# Reading a minibinder interface through its mutants

The starting design is an 81-residue helical minibinder, modelled with its third helix lying against phosphoribosylglycinamide formyltransferase from Actinomycetota. The target sequence may represent one domain of that protein.

Target: MAFTAKQRASMLDTMRAIALALPEATEELTWGEHINFRVRKKIFCFPGDGDELTVKADPEERVALLGDPRVSPAPYLARGGWVRVQLTSPVDWDEVRELIHTSYRLIAPKKLAAQVE

Starting design: GPPSPLEVPKNSADRIRVARELLAEAAVILGEPRLSPEYQEFADQIGSDISRFARVTLDPAAKAELRDLLLRFRALVVYHQ

Computed backbone of the complex, before any changes:
Amino acid sequence: MAFTAKQRASMLDTMRAIALALPEATEELTWGEHINFRVRKKIFCFPGDGDELTVKADPEERVALLGDPRVSPAPYLARGGWVRVQLTSPVDWDEVRELIHTSYRLIAPKKLAAQVE
Amino acid sequence: GPPSPLEVPKNSADRIRVARELLAEAAVILGEPRLSPEYQEFADQIGSDISRFARVTLDPAAKAELRDLLLRFRALVVYHQ
């Protein structure tokens, strides 16, 4: 079942809360309408419209993640280890948090990444 | 000053052709070892132009092609960060 626009807006706000709590994380709206979360100018997450996210996956977990039908290689970014994750009801926000935190740790400078679980 | 938005080509085939040329240009700009603020603004404008071309295109196949080119632009940004 698809999410409504109100639900997607609420989900996007939840992703913002997770991503922007990370050290020095910022939100940018670039290229006309593409929300992205960055640390030290480097993108670590694309939250889409709230019902998906595109993140860099832990190399040791990537194969297992791609076994989930909600997960697919990110278009043109798969070689860099990025995955696209479709969110479905009910959303597992602990899983989403872990995906965002992992991507942040892979992208952020070591000193900042060390502060994040 | 900031680069001006490109005029949107009048037909879908020209939008795709120009977007492909812009993508090739973005690959050169984003590959520079030390990217000047002016060149960063040009790269950002390229992404904005491709996005606008996709947004105003009604033909579903052409729109999908332009959206795919924007995904490729996004990948260039990530690759070079």

Target residues are always labelled as such; all others belong to the binder. On helix 3, F73, R74 and V77 gather around target W31, while D68, L71, R72 and A75 meet the target loop P75–L77. V78 rests against target F46, L77 and W82, and the terminal Q81 reaches target K42 and I43. From helix 2, S51 hydrogen-bonds to the backbone of target W31.

All structures and outcomes here are computed, and none has been confirmed by experiment. Each mutant is built on and compared with the template, the best design so far.

## 1. Y39K

Y39, on helix 2, makes no stable target contact. Is predicted binding preserved, improved or reduced following Y39K?

Result: Greatly improved in the prediction, and this mutant becomes the template. K39 also stays clear of the target, although S48 now meets target W31. Lysine may suit an exposed helical site better, but the contacts do not explain so large a gain.

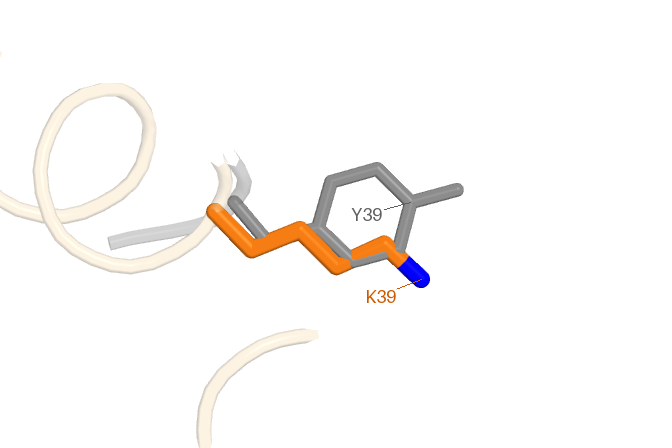
Y39K, with no target residue near enough to draw; close-ups show old side chains in gray, new ones in orange and target residues in blue. Only one of the repeated predictions is pictured each time, with dashes for its possible hydrogen bonds; the text goes by what most predictions agree on, which may be fewer bonds.

## 2. S48Y/Q81I

S48, on helix 2, touches target W31 and hydrogen-bonds to the target G32 backbone. Q81 lies against target K42 and I43, bonding to the latter's backbone. Does S48Y/Q81I make the modelled binder less effective?

Result: Yes, it is predicted to be far less effective. Y48 still touches target W31, I81 shifts to target K41 and K42, and Y79 gains contacts with target L77 and G80. Both original hydrogen bonds disappear, and either loss could contribute.

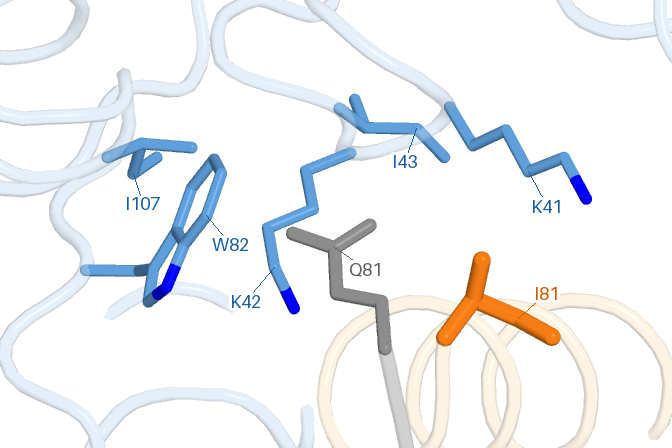
Q81I beside target K41, K42 and I43.

## 3. D44N/S48N

D44, on helix 2, grazes target W31, while S48 contacts target W31 and G32. Is predicted binding enhanced by D44N/S48N?

Result: No, it is essentially unaltered, and the template stays. N44 hydrogen-bonds to target W31 and N48 to that residue's backbone, probably an even exchange of polar contacts.

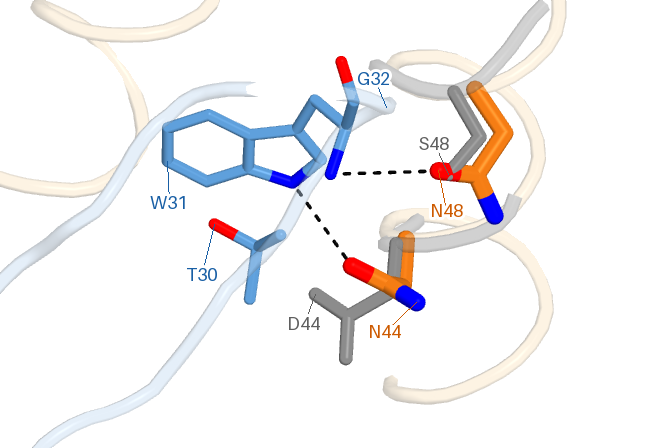
D44N/S48N near target T30, W31 and G32.

## 4. G47I/Q81M

G47, on helix 2, only brushes target W31, and Q81 holds target K42 and I43. Is computed binding preserved, improved or reduced following G47I/Q81M?

Result: Sharply reduced, with no reliable pose predicted. Isoleucine may crowd the target loop, and methionine lacks glutamine's hydrogen-bonding amide. The two effects cannot be separated.

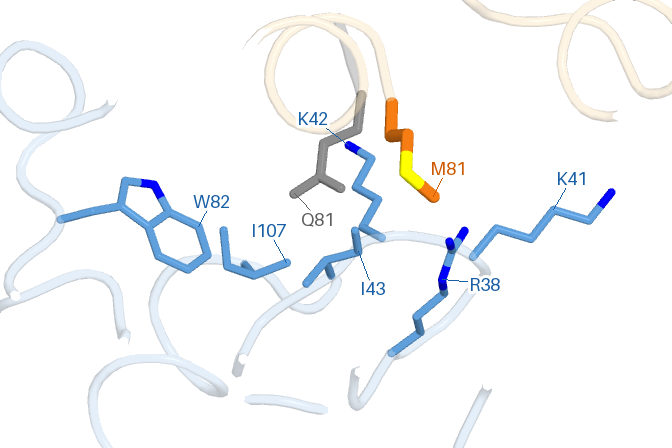
Q81M laid onto the template's pose, near target K41, K42 and I43.

## 5. A75M

A75 sits against target Y76 and L77. Is A75M expected to make the binder less effective?

Result: Yes, far less effective in the prediction, and the binder cannot be placed with confidence. A space that suits a methyl group probably cannot take methionine.

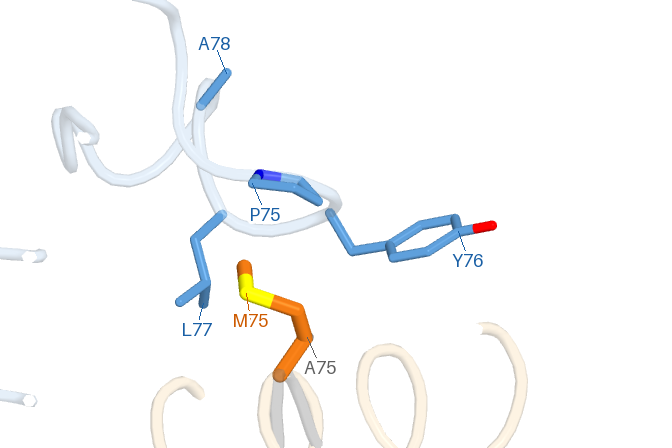
A75M overlaid on the template's pose, beside target P75, Y76 and L77.

## 6. S51D/D68E

S51 hydrogen-bonds to the target W31 backbone, while D68 both bonds to and leans on target Y76. Does S51D/D68E enhance modelled binding?

Result: No, it is about the same, and neither mutation is kept. D51 touches target W31 and bonds to target H34, E68 retains the bond to target Y76, and D44 gains one to target W31. These sites seem to accept alternative polar groups.

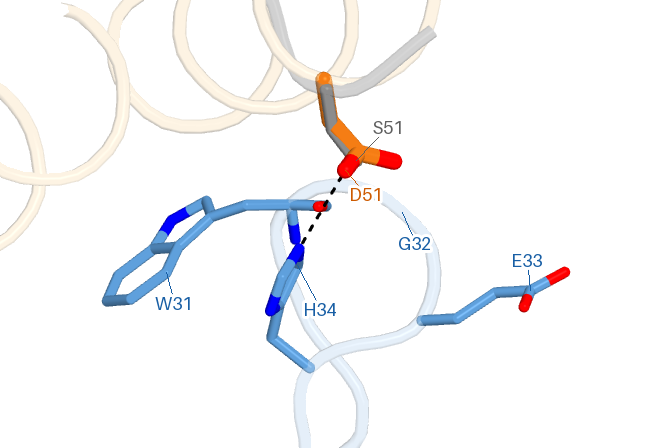
S51D with target W31, G32, E33 and H34.

## 7. G31A/L70F

G31, on the binder's first helix, has no lasting target contact. L70, on helix 3, touches target H34. Is predicted binding preserved, improved or reduced by G31A/L70F?

Result: Improved in the prediction, so both mutations enter the template. F70 spans target W31 and H34. S51 trades its bond to target W31 for one to target E33, and Y79 bonds to the backbone of target Y76 and L77. The phenyl ring plausibly suits its two aromatic neighbors, while alanine may steady helix 1; neither is tested alone.

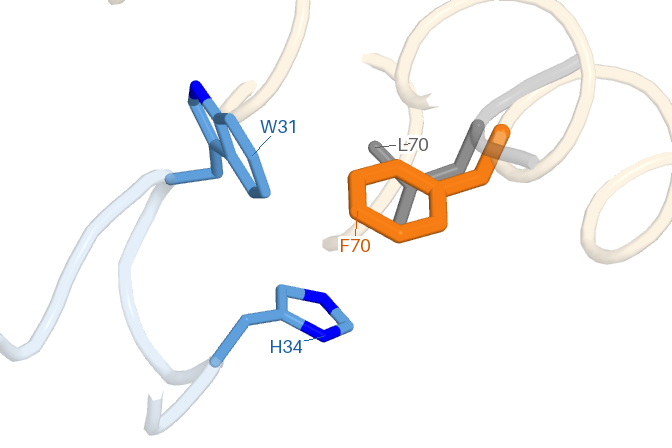
L70F with target W31 and H34.

## 8. F70I/V78L

F70 contacts target W31 and H34, and V78 nestles against target F46, L77 and W82. Does F70I/V78L weaken predicted binding?

Result: Yes, greatly. I70 scarcely reaches target H34, and the bonds from S51 to target E33 and Y79 to target L77 are lost. L78 keeps valine's partners and adds target I43. Lost aromatic packing, crowding at 78 or both may be responsible.

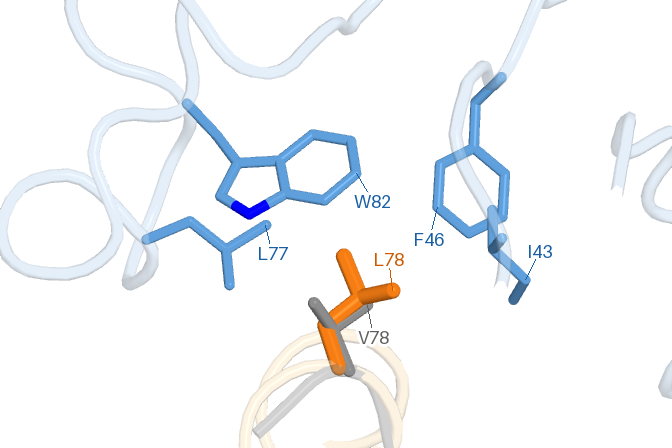
V78L among target I43, F46, L77 and W82.

## 9. F70H/V77E

F70 and V77 both lie against target W31, with F70 also meeting target H34. Is computed binding enhanced by F70H/V77E?

Result: No, it is much diminished. Both new residues keep the same partners, so contacts alone do not explain the drop. A polar ring and a carboxylate may be costly to bury against tryptophan.

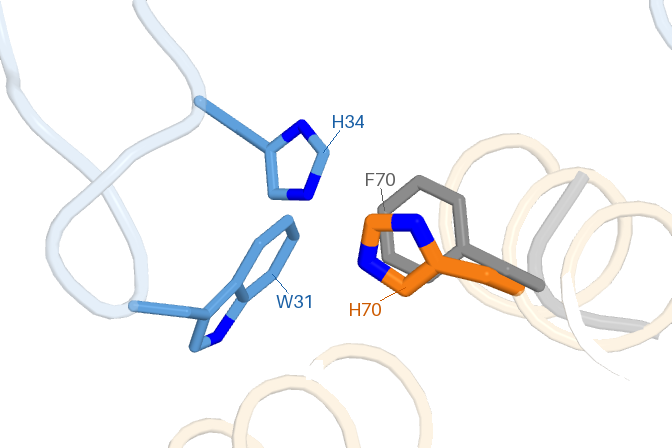
F70H next to target W31 and H34.

## 10. S51Y/F70T

S51 hydrogen-bonds to target E33 and H34, and F70 bridges target W31 and H34. Is modelled binding preserved, improved or reduced following S51Y/F70T?

Result: Reduced in the model. Y51 rests on target G32 and H34 without serine's bonds, T70 has no stable contact, and Y79 stops packing against target G80. Losses at either mutated site could account for the decline.

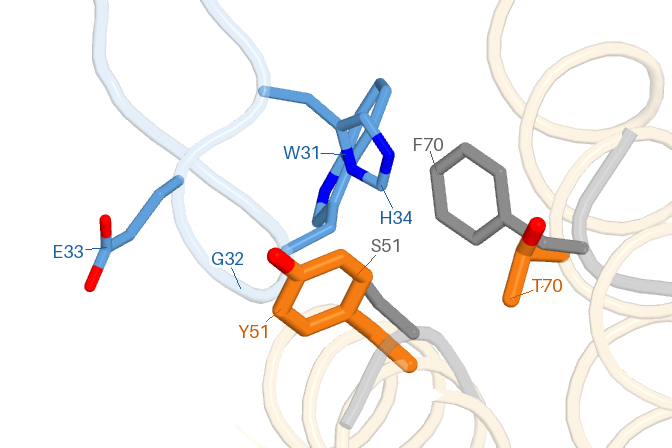
S51Y/F70T alongside target W31, G32, E33 and H34.

## 11. F70Y/V77R

F70 touches target H34 and shares target W31 with V77. Does F70Y/V77R make the modelled binder less effective?

Result: Yes, far less effective by prediction, with no dependable pose. The added hydroxyl or the long, charged arginine may disrupt nonpolar packing around target W31.

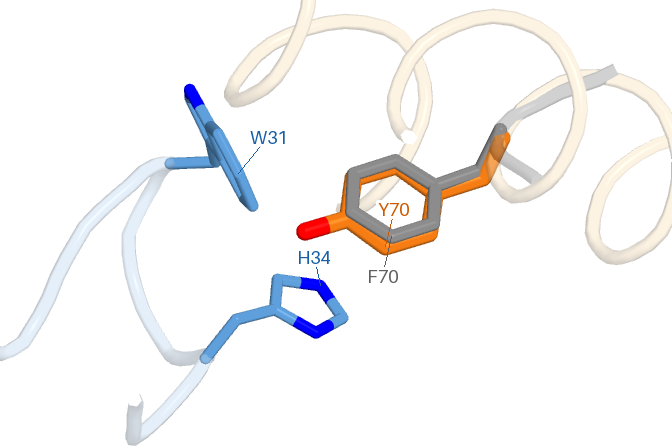
F70Y superimposed on the template's pose, with target W31 and H34.

## 12. A75I

The methyl group of A75 meets target Y76 and L77. Is predicted binding enhanced by A75I?

Result: No, it is greatly diminished, and the binder's placement is uncertain. Isoleucine is nonpolar like alanine, so its branched bulk is the likely problem.

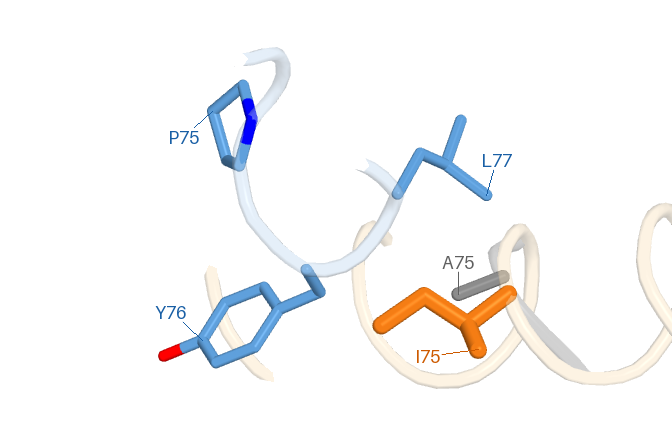
A75I near target P75, Y76 and L77.

## 13. A75K

A75 faces the target loop at Y76 and L77. Is computed binding preserved, improved or reduced following A75K?

Result: Heavily reduced, and no convincing complex is predicted. Lysine probably brings both excess length and a charge into a snug, nonpolar contact.

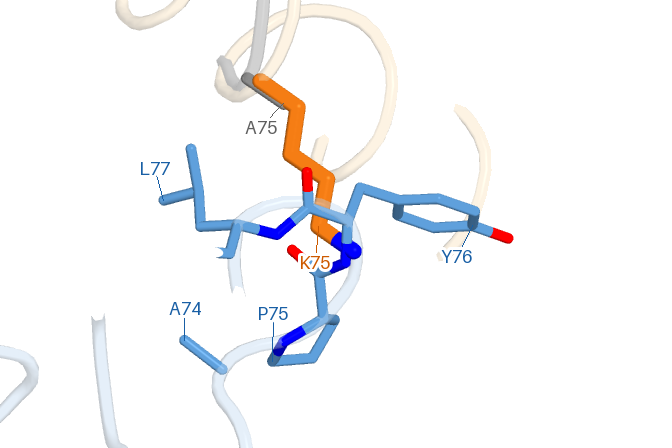
A75K laid onto the template's pose, near target A74, P75, Y76 and L77.

## 14. A75L/Y79A

A75 touches target Y76 and L77. One helical turn along, Y79 lies against target L77 and G80 and hydrogen-bonds to the backbone of all three target residues. Is A75L/Y79A expected to weaken binding?

Result: Yes, predicted binding is far weaker. L75 keeps alanine's partners, but A79 loses touch with the target. Removing tyrosine's network probably hurts, and leucine's bulk may add to the cost.

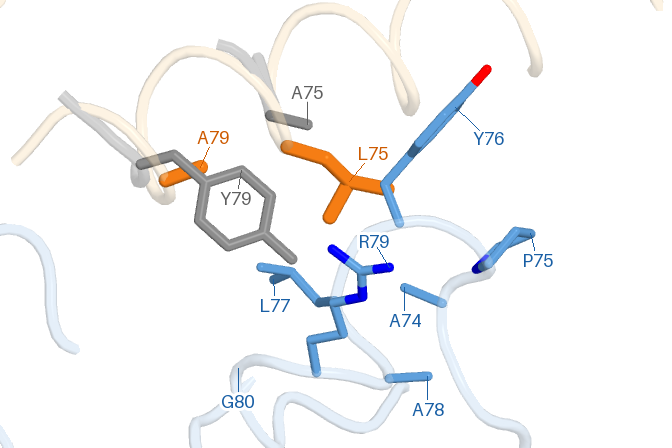
A75L/Y79A along the target stretch from A74 to G80.

## 15. E41R/S48N

E41, on helix 2, has no consistent target partner, while S48 touches target W31. Does E41R/S48N enhance predicted binding?

Result: No, it is essentially unchanged, and the template stands. R41 stays out of contact. N48 keeps the packing and bonds to the backbone of target W31 and G32, which may merely replace bonds to water.

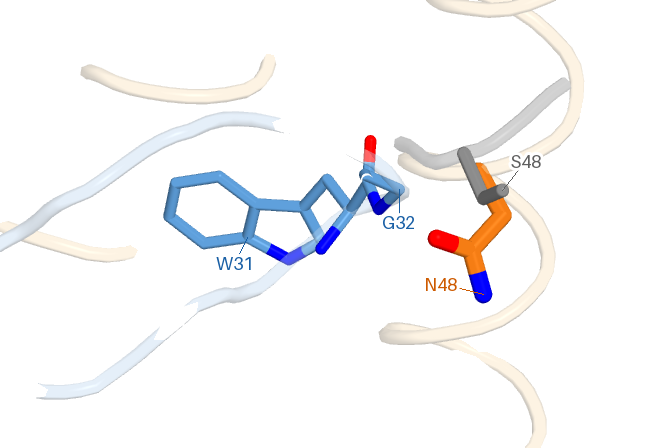
S48N beside target W31 and G32.

## 16. G47E

G47 makes only glancing contact with target W31. Is modelled binding preserved, improved or reduced following G47E?

Result: Greatly reduced in the model. E47 meets target T30, while F73, R74 and V77 all lose target W31. Glycine seems to leave room for the tryptophan to settle against helix 3.

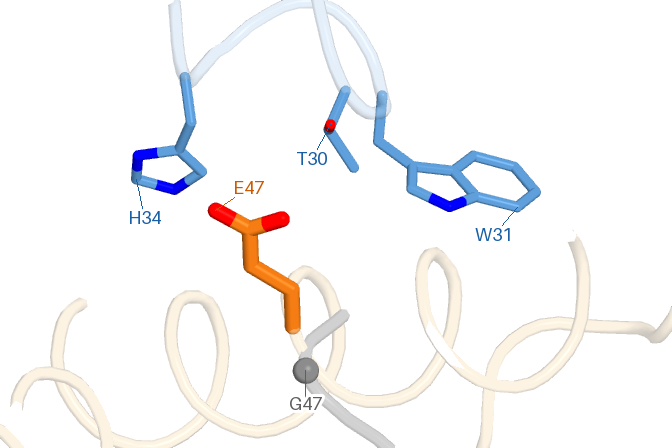
G47E with target T30, W31 and H34.

## 17. A13R/L58E

Neither A13, on helix 1, nor L58, in a loop, stays in contact with the target. Does A13R/L58E make the modelled binder less effective?

Result: No, it is predicted to be more effective, and both mutations join the template. Neither new residue engages the target, so contacts offer no explanation. Charged side chains may simply suit these sites better.

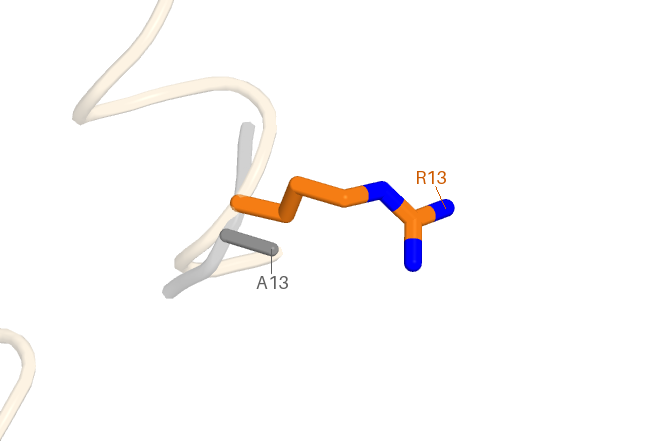
A13R, with no target residue close enough to show.

## 18. D44L/R72L

D44 skims target W31, and R72 leans on target Y76. Is computed binding enhanced by D44L/R72L?

Result: No, it is diminished. L44 meets target T30 and L72 retains target Y76, but R55 stops packing against target E33 and Y79 loses target G80. The leucines may shift how the binder sits.

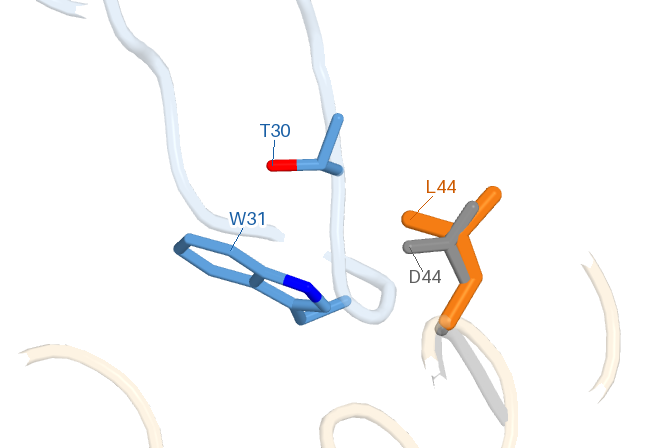
D44L near target T30 and W31.

## What the predictions favor

The best design is mutant 17, which carries A13R/G31A/Y39K/L58E/L70F and has a confidently modelled interface. Its predicted binding is far better than the start's, although only L70F among these mutations contacts the target.

Final design: GPPSPLEVPKNSRDRIRVARELLAEAAVILAEPRLSPEKQEFADQIGSDISRFARVTEDPAAKAELRDLFLRFRALVVYHQ

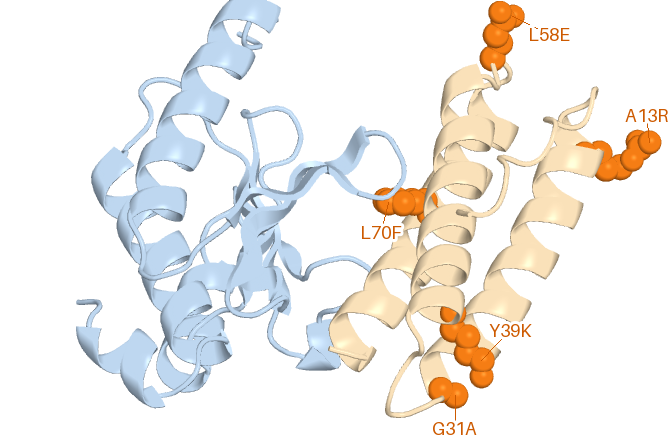
The final complex, with the target pale blue, the binder pale orange and side chains that differ from the start as orange spheres.

The predictions favor enclosing target W31 with F70, F73, R74 and V77, while G47 leaves it room. Every replacement for F70 fares worse, as do charged residues at 77, though always alongside a second mutation. Against target Y76 and L77, the preference is for a small alanine at 75, flanked by L71, R72 and a tyrosine at 79 that bonds to the target backbone. A compact, nonpolar V78 covers target F46, L77 and W82.

Around this core, the favored designs keep polar side chains: S51 and R55 at target E33, the latter forming a salt bridge, D68 at target Y76, and Q81 at the target I43 backbone. Swapping modest polar residues at 44, 48, 51 and 68 brings no predicted gain, and mutants with large hydrophobic or aromatic residues at 44, 48, 51 or 81 rank lower. The clearest things to avoid, each shown by single mutations, are added bulk at 75 and glutamate in place of G47.